The target is a glycosyltransferase family 1 protein from Ideonella dechloratans.

Target sequence: MLDLAKLQDALEALHRRTAISLTVISNNRSKFKTLTRNWQVPAFYLEWSSSTFSRALRSHQVALIPITRNPFTVCKTNNRLATALLHGLGVAANSIPSYQPFAEACVLDNWTKQLERLVRDTQWRSQLNARGLASLAQHWQLRQIAAQWHEQLSSLCSPSVHKSD

Starting nanobody, numbered sequentially along the chain: QVQLQESGGGLVQAGGSLRLSCAASGSDISTGHTTWYRQAPGKQREWVATMFSSGKIAYASSVEGRFTLSRDNAKNTVYLQMNSLKPEDTAVYYCNLFQRLTFYWGQGTQVTVSS

Here is the predicted structure of the unmutated complex.
Amino acid sequence: MLDLAKLQDALEALHRRTAISLTVISNNRSKFKTLTRNWQVPAFYLEWSSSTFSRALRSHQVALIPITRNPFTVCKTNNRLATALLHGLGVAANSIPSYQPFAEACVLDNWTKQLERLVRDTQWRSQLNARGLASLAQHWQLRQIAAQWHEQLSSLCSPSVHKSD
Amino acid sequence: QVQLQESGGGLVQAGGSLRLSCAASGSDISTGHTTWYRQAPGKQREWVATMFSSGKIAYASSVEGRFTLSRDNAKNTVYLQMNSLKPEDTAVYYCNLFQRLTFYWGQGTQVTVSS
């Protein structure tokens, strides 16, 4: 939730230019209420649920994945980014190592001008999503190869996996 | 069981045209995203164009203005019209369908553009 708080100014500035709404999907309603209490952007809370998550994504146009880089977050997979792309969304995110293969398919580390374009320019958003799906189709084969390499590399070293906040 | 069959490849002189077909069976092609890829010998598979289920279309910059996607729902087929072909368009062209969070691949069709 702290990562979302850093977006307040950018989202309010965007909202003044183009009306938007924000849906926050999490398991912490009280933290959502505290963070968004004074926001000038309409913000709605949705409890995460495996039965509703996919439908919620399909009703939106852009996914925001703010991440503060630290020892926990730099080890995170691209699961959220991949899931958003698979559901037809444009993606704006902070970059972490697992997001780099999608640099041509997402807005990375640009919460102002490129985020605004991602929201306003439907054709550009569709082109980015198409590039993302193309990368995911190729990475499916790479994931199978990487799983084999990870097994071999794990016998040589032990990468750390840390909980996210 | 979803299956994709590409057709329409062949040999053509530079400046010529070809139309590739991607016919689906076992699923309605219009409910998914249809993507064309190409792979030249010794190169990585390259994205060419995508038709979304909504009908929106995206093209790679290398083909924009020369290639056109279309769909015939009655034939359950997506077409790639390739005009102003260049020798660098020579590749095996693959159809891909993304549907219900699953990727399906065709076997590919060879396109050869002679100078």

Every structure and binding effect here is a computed best guess, not a measurement.

The first mutant makes two swaps in the binder's CDR3 loop, F98->L and L101->F. F98 rests against the target's L86 and L133, while L101 only grazes L86 and H87. In simulations of the complex, the mutant is predicted to bind more favorably than the starting design, so it becomes the baseline. L98 keeps the old contacts, and F101 settles against the target's L86 and H87. The ring probably covers that patch better, though either swap could be responsible.

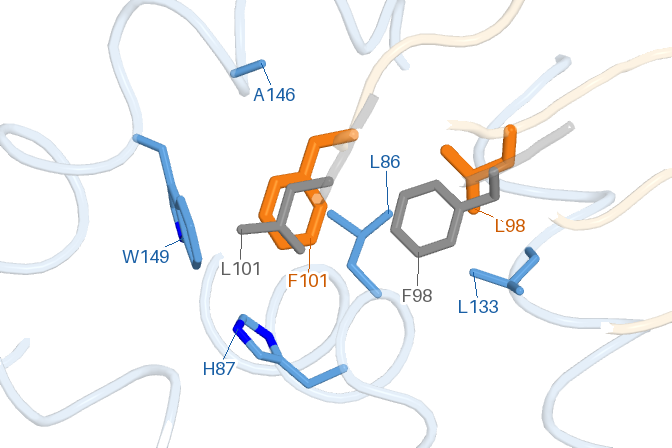
F98->L and L101->F near target L86, H87 and L133, with old side chains gray, new ones orange and target residues blue. These views use one predicted model apiece and draw its polar contacts as dashes; the description keeps to bonds found in a majority of the models.

Next comes F52->N in CDR2, where the binder's phenylalanine lies against S126 and A130 on a target helix. Predicted binding is greatly weakened, and the binder can no longer be placed reliably. A small polar amide is probably a poor substitute for a broad ring.

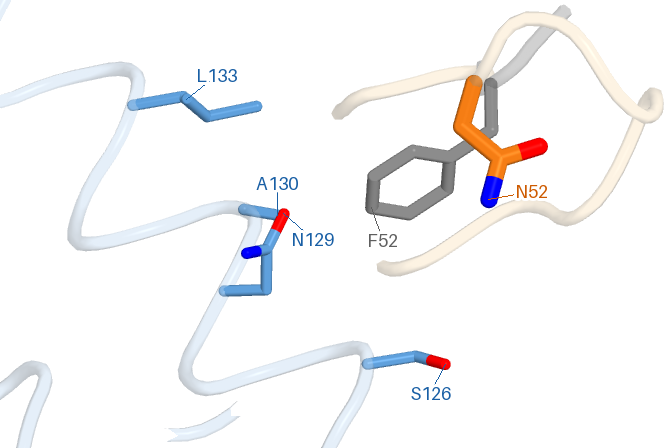
F52->N overlaid on the baseline pose, beside target S126, N129, A130 and L133.

A58->G and L98->I change binder residues that touch the target's Q127 and its L86 and L133, respectively. With both present, the binder's hold is expected to loosen sharply. No trustworthy pose emerges to explain why. Glycine may make CDR2 too flexible, or isoleucine's branching may fit poorly against the target's leucines.

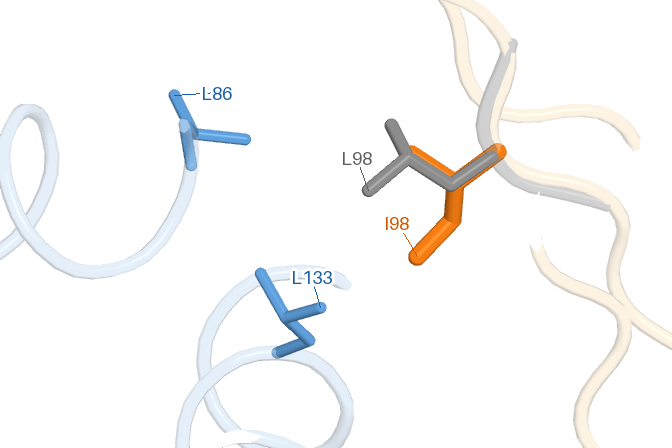
L98->I overlaid on the baseline pose, beside target L86 and L133.

F52->S and F101->Y alter the binder's rings that meet target S126 and A130, and target L86 and H87. This variant is a far weaker predicted binder than the baseline, with an uncertain pose. Given the asparagine result, losing the ring at 52 is the likelier cause, but the tyrosine may contribute.

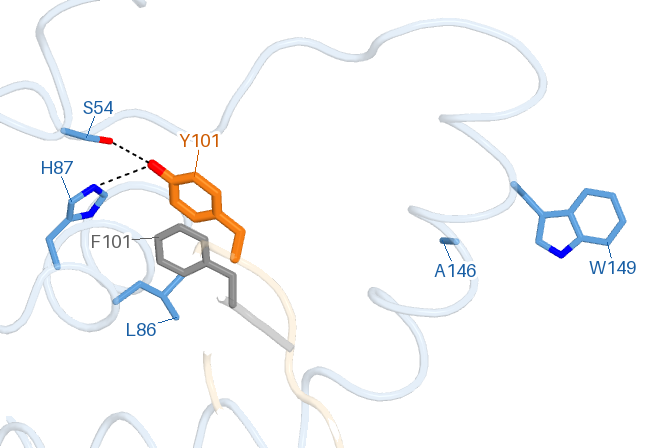
F101->Y with target S54, L86 and H87.

K56->R replaces a CDR2 lysine that leans on the target's S126. According to the prediction, it makes the binder better at holding the target, and it joins the baseline. R56 still touches S126, reaches target T122 and hydrogen bonds to Q123, although the binder's T50 eases away from target A130. The charge is unchanged, so arginine's reach and broad hydrogen-bonding tip probably explain the gain.

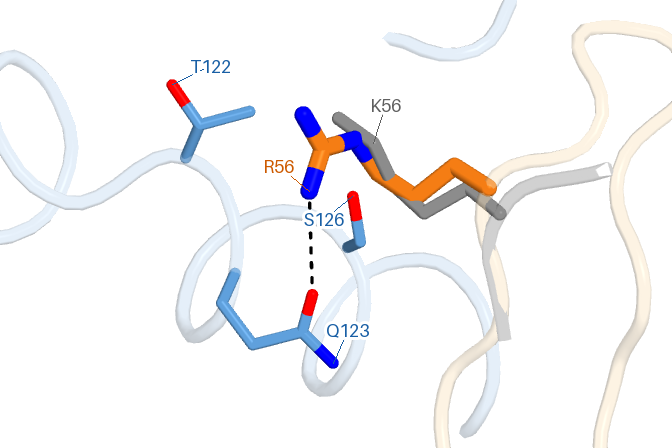
K56->R with target T122, Q123 and S126.

Y59->T comes paired with T102->M. The binder's Y59 hydrogen bonds through its backbone to target Q127, and T102 just brushes target W140. The modelled result is about level with the baseline, so neither swap is kept. T59 retains the bond, which needs no particular side chain, and M102 finds no lasting contact.

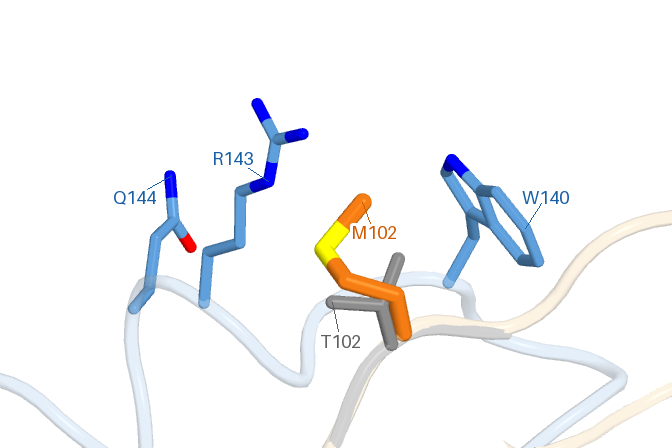
T102->M with target W140, R143 and Q144.

F52->Y and S54->D both sit in CDR2, where F52 covers target S126 and A130 and S54 has no consistent partner. The complex is predicted to form more favorably than the baseline's, and both swaps carry forward. Y52 lies against the target's G88, S126 and N129, hydrogen bonding to N129 and to the backbone of S126 and A130.

Nearby, the binder's R56 and I57 give up their bonds to target Q123. R56 now bonds to target S126 and the G88 backbone, despite approaching the like-charged R125. Since D54 remains unengaged, tyrosine's combination of ring and hydroxyl is the likelier source of the gain.

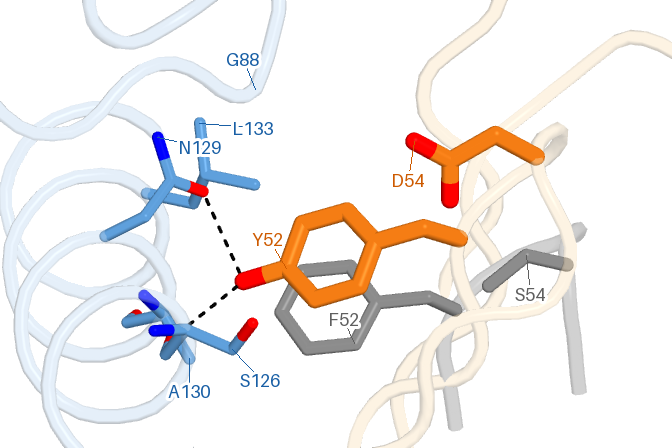
F52->Y and S54->D with target G88, S126, N129 and A130.

Y52->D and F101->I replace that hydrogen-bonding tyrosine and the ring on target L86 and H87. The computed verdict is much weaker binding, with no dependable pose. Aspartate would put a short, charged group where a ring lay, a plausible penalty that can't be separated from the isoleucine's effect.

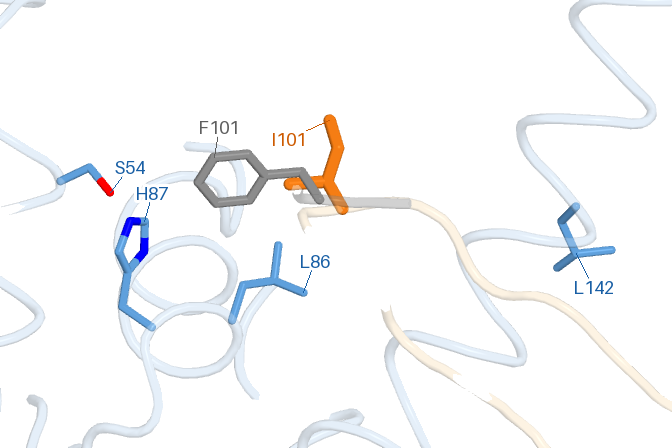
F101->I with target S54, L86, H87 and L142.

Another mutant combines H33->G with R56->Y. H33, in CDR1, skims target L86, H87, G88 and L133, while R56 touches target T122 and bonds to G88 and S126. Given these swaps, the binder's predicted grip loosens drastically. The pose is too uncertain to read, but lost arginine bonds or a floppier CDR1 could be to blame.

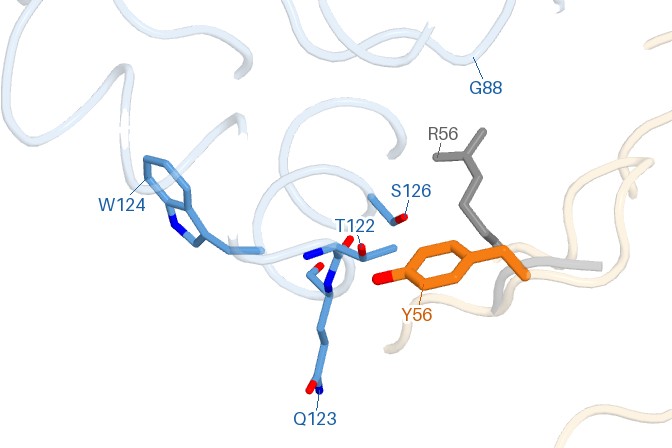
R56->Y overlaid on the baseline pose, beside target G88, T122, Q123 and S126.

Y52->T changes only the binder's tyrosine, which spans target G88, S126, N129 and A130. The variant is modelled as a much weaker binder than the baseline and has no convincing placement. Threonine also carries a hydroxyl, but that seems of little use without the ring's reach and surface.

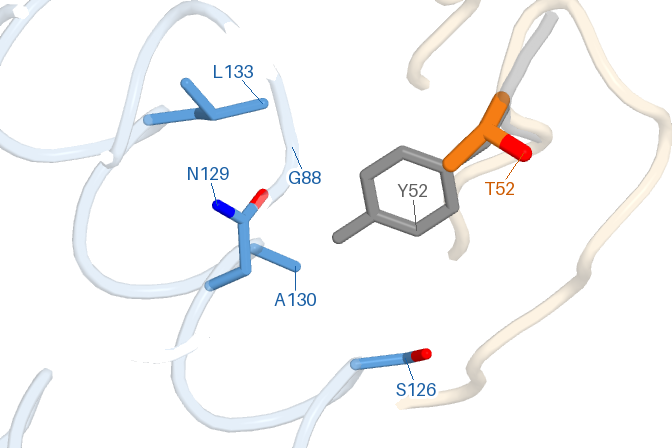
Y52->T overlaid on the baseline pose, beside target G88, S126, N129 and A130.

H33->L and F103->A pair the lightly engaged CDR1 histidine with a CDR3 ring that sits on target L86, L136 and A137. The prediction makes this binder worse at holding the target than the baseline. L33 meets target L86 and L133, but A103 reaches only A137. The pose shifts, and the binder's Y52 loses its bonds to the target backbone. The new contacts apparently fail to make up for the lost ones.

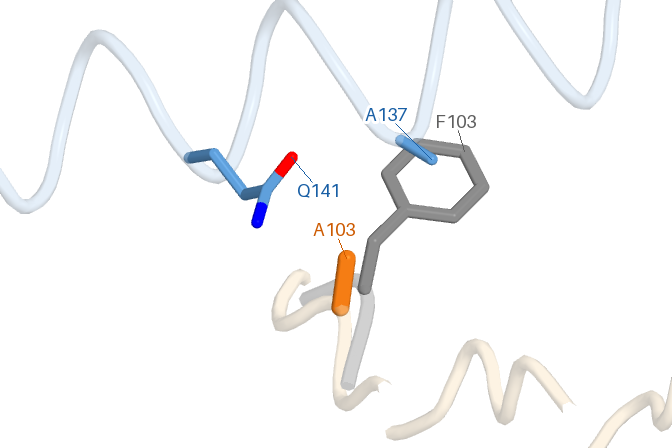
F103->A with target A137 and Q141, the baseline binder overlaid on the new pose.

F103->L, on its own, changes that same ring on target L86, L136 and A137. It registers as a large predicted step back from the baseline. L103 touches target A137 and L142 but lets go of L86 and L136, suggesting that hydrophobicity without the ring's shape is not enough. The contacts don't establish why the mutant with alanine here suffers less.

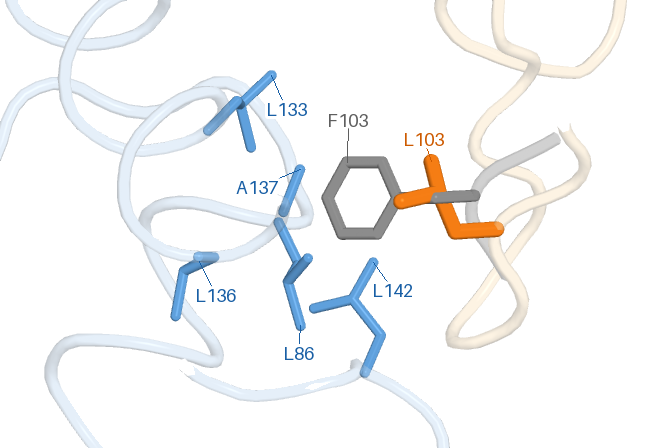
F103->L with target L86, L136, A137 and L142.

Y52->H and T102->F swap the binder's tyrosine by target S126 and N129 and a threonine that now has no stable contact. The mutant is predicted to bind far less favorably than the baseline, and its pose is unresolved. Histidine's ring may be too small and polar, though the added phenylalanine could also interfere.

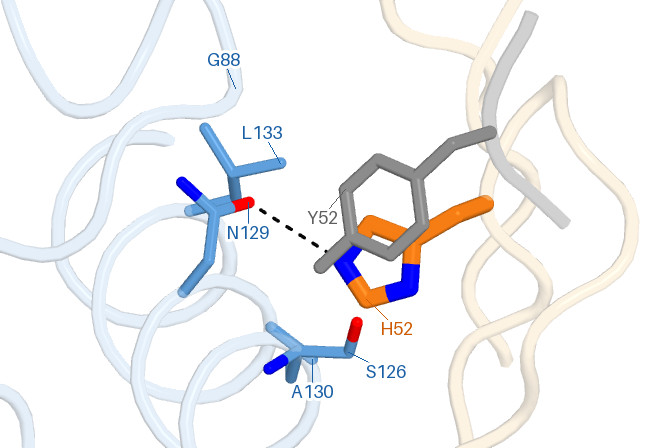
Y52->H with target G88, S126, N129 and A130.

Y52->W and F101->M revisit the same tyrosine and the ring on target L86 and H87. Predicted binding improves, making this the new baseline. W52 lies along target S126, N129 and A130, keeping the bond to N129 but not those to the backbone. M101 holds on to L86 and H87 and adds target T83, while the binder's A58 loses touch with the helix. A broader ring and a flexible hydrophobic chain may both help, but neither is tested alone.

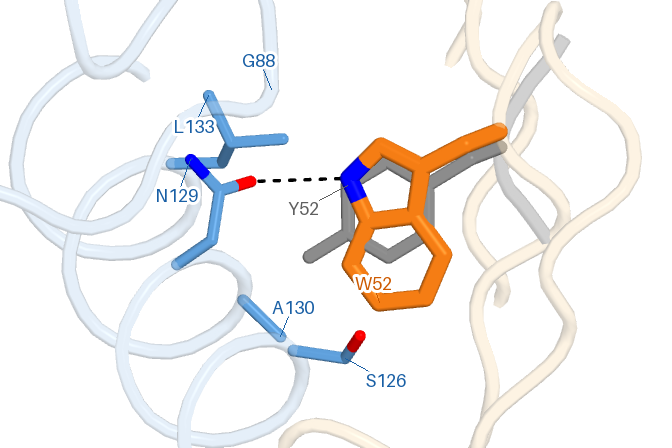
Y52->W with target G88, S126, N129 and A130.

T50->A and F103->L change a CDR2 threonine in faint contact with target A130 and the ring on target L86, L136 and A137. With this pair in place, the hold is predicted to loosen severely, leaving no credible pose. F103->L was already costly alone, so this says little about T50->A.

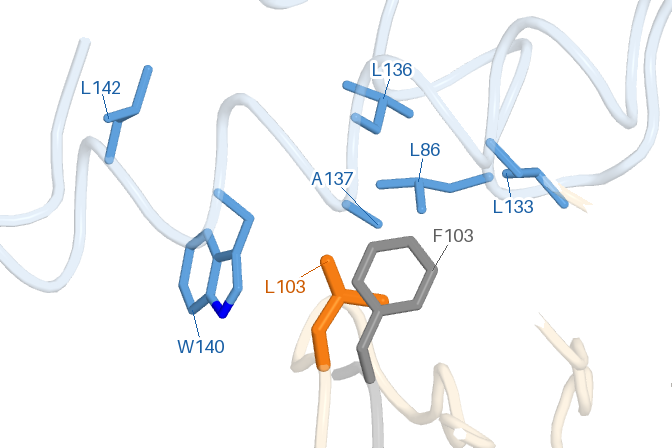
F103->L with target L86, L133, L136, A137, W140 and L142.

The best design overall carries F52->W, S54->D, K56->R, F98->L and L101->M. It is predicted to bind far better than the start, with a confidently modelled interface.

Final sequence: QVQLQESGGGLVQAGGSLRLSCAASGSDISTGHTTWYRQAPGKQREWVATMWSDGRIAYASSVEGRFTLSRDNAKNTVYLQMNSLKPEDTAVYYCNLLQRMTFYWGQGTQVTVSS

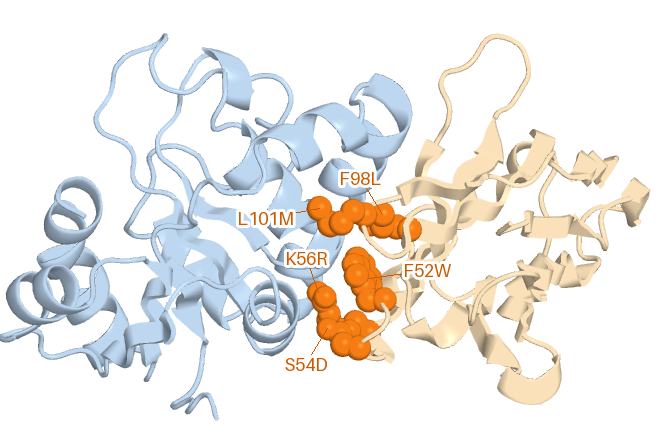
The final complex, with the target pale blue, the binder pale orange and side chains that differ from the start as orange spheres.

The predictions favor a binder that covers the target's L86 and the helix from S126 to A137 with hydrophobic side chains, backed by hydrogen bonds. In CDR3, that means leucine at 98, methionine or phenylalanine at 101, and phenylalanine at 103. The framework's Y37, W47 and W105 cover the target's A134, A130 and A137, and the binder's H33 bonds to the L86 backbone.

In CDR2, the predictions favor a large aromatic at 52, ideally tryptophan or tyrosine, which can bond to target N129. They prefer arginine at 56, within reach of target G88 and S126. Binder position 59 works through its backbone and appears more tolerant, while 54 and 102 offer little direct contact.

The clearest things to avoid are small polar residues at binder position 52 and loss of the ring at 103. Glycine at 33 or 58 is also suspect, though each appears only alongside another swap.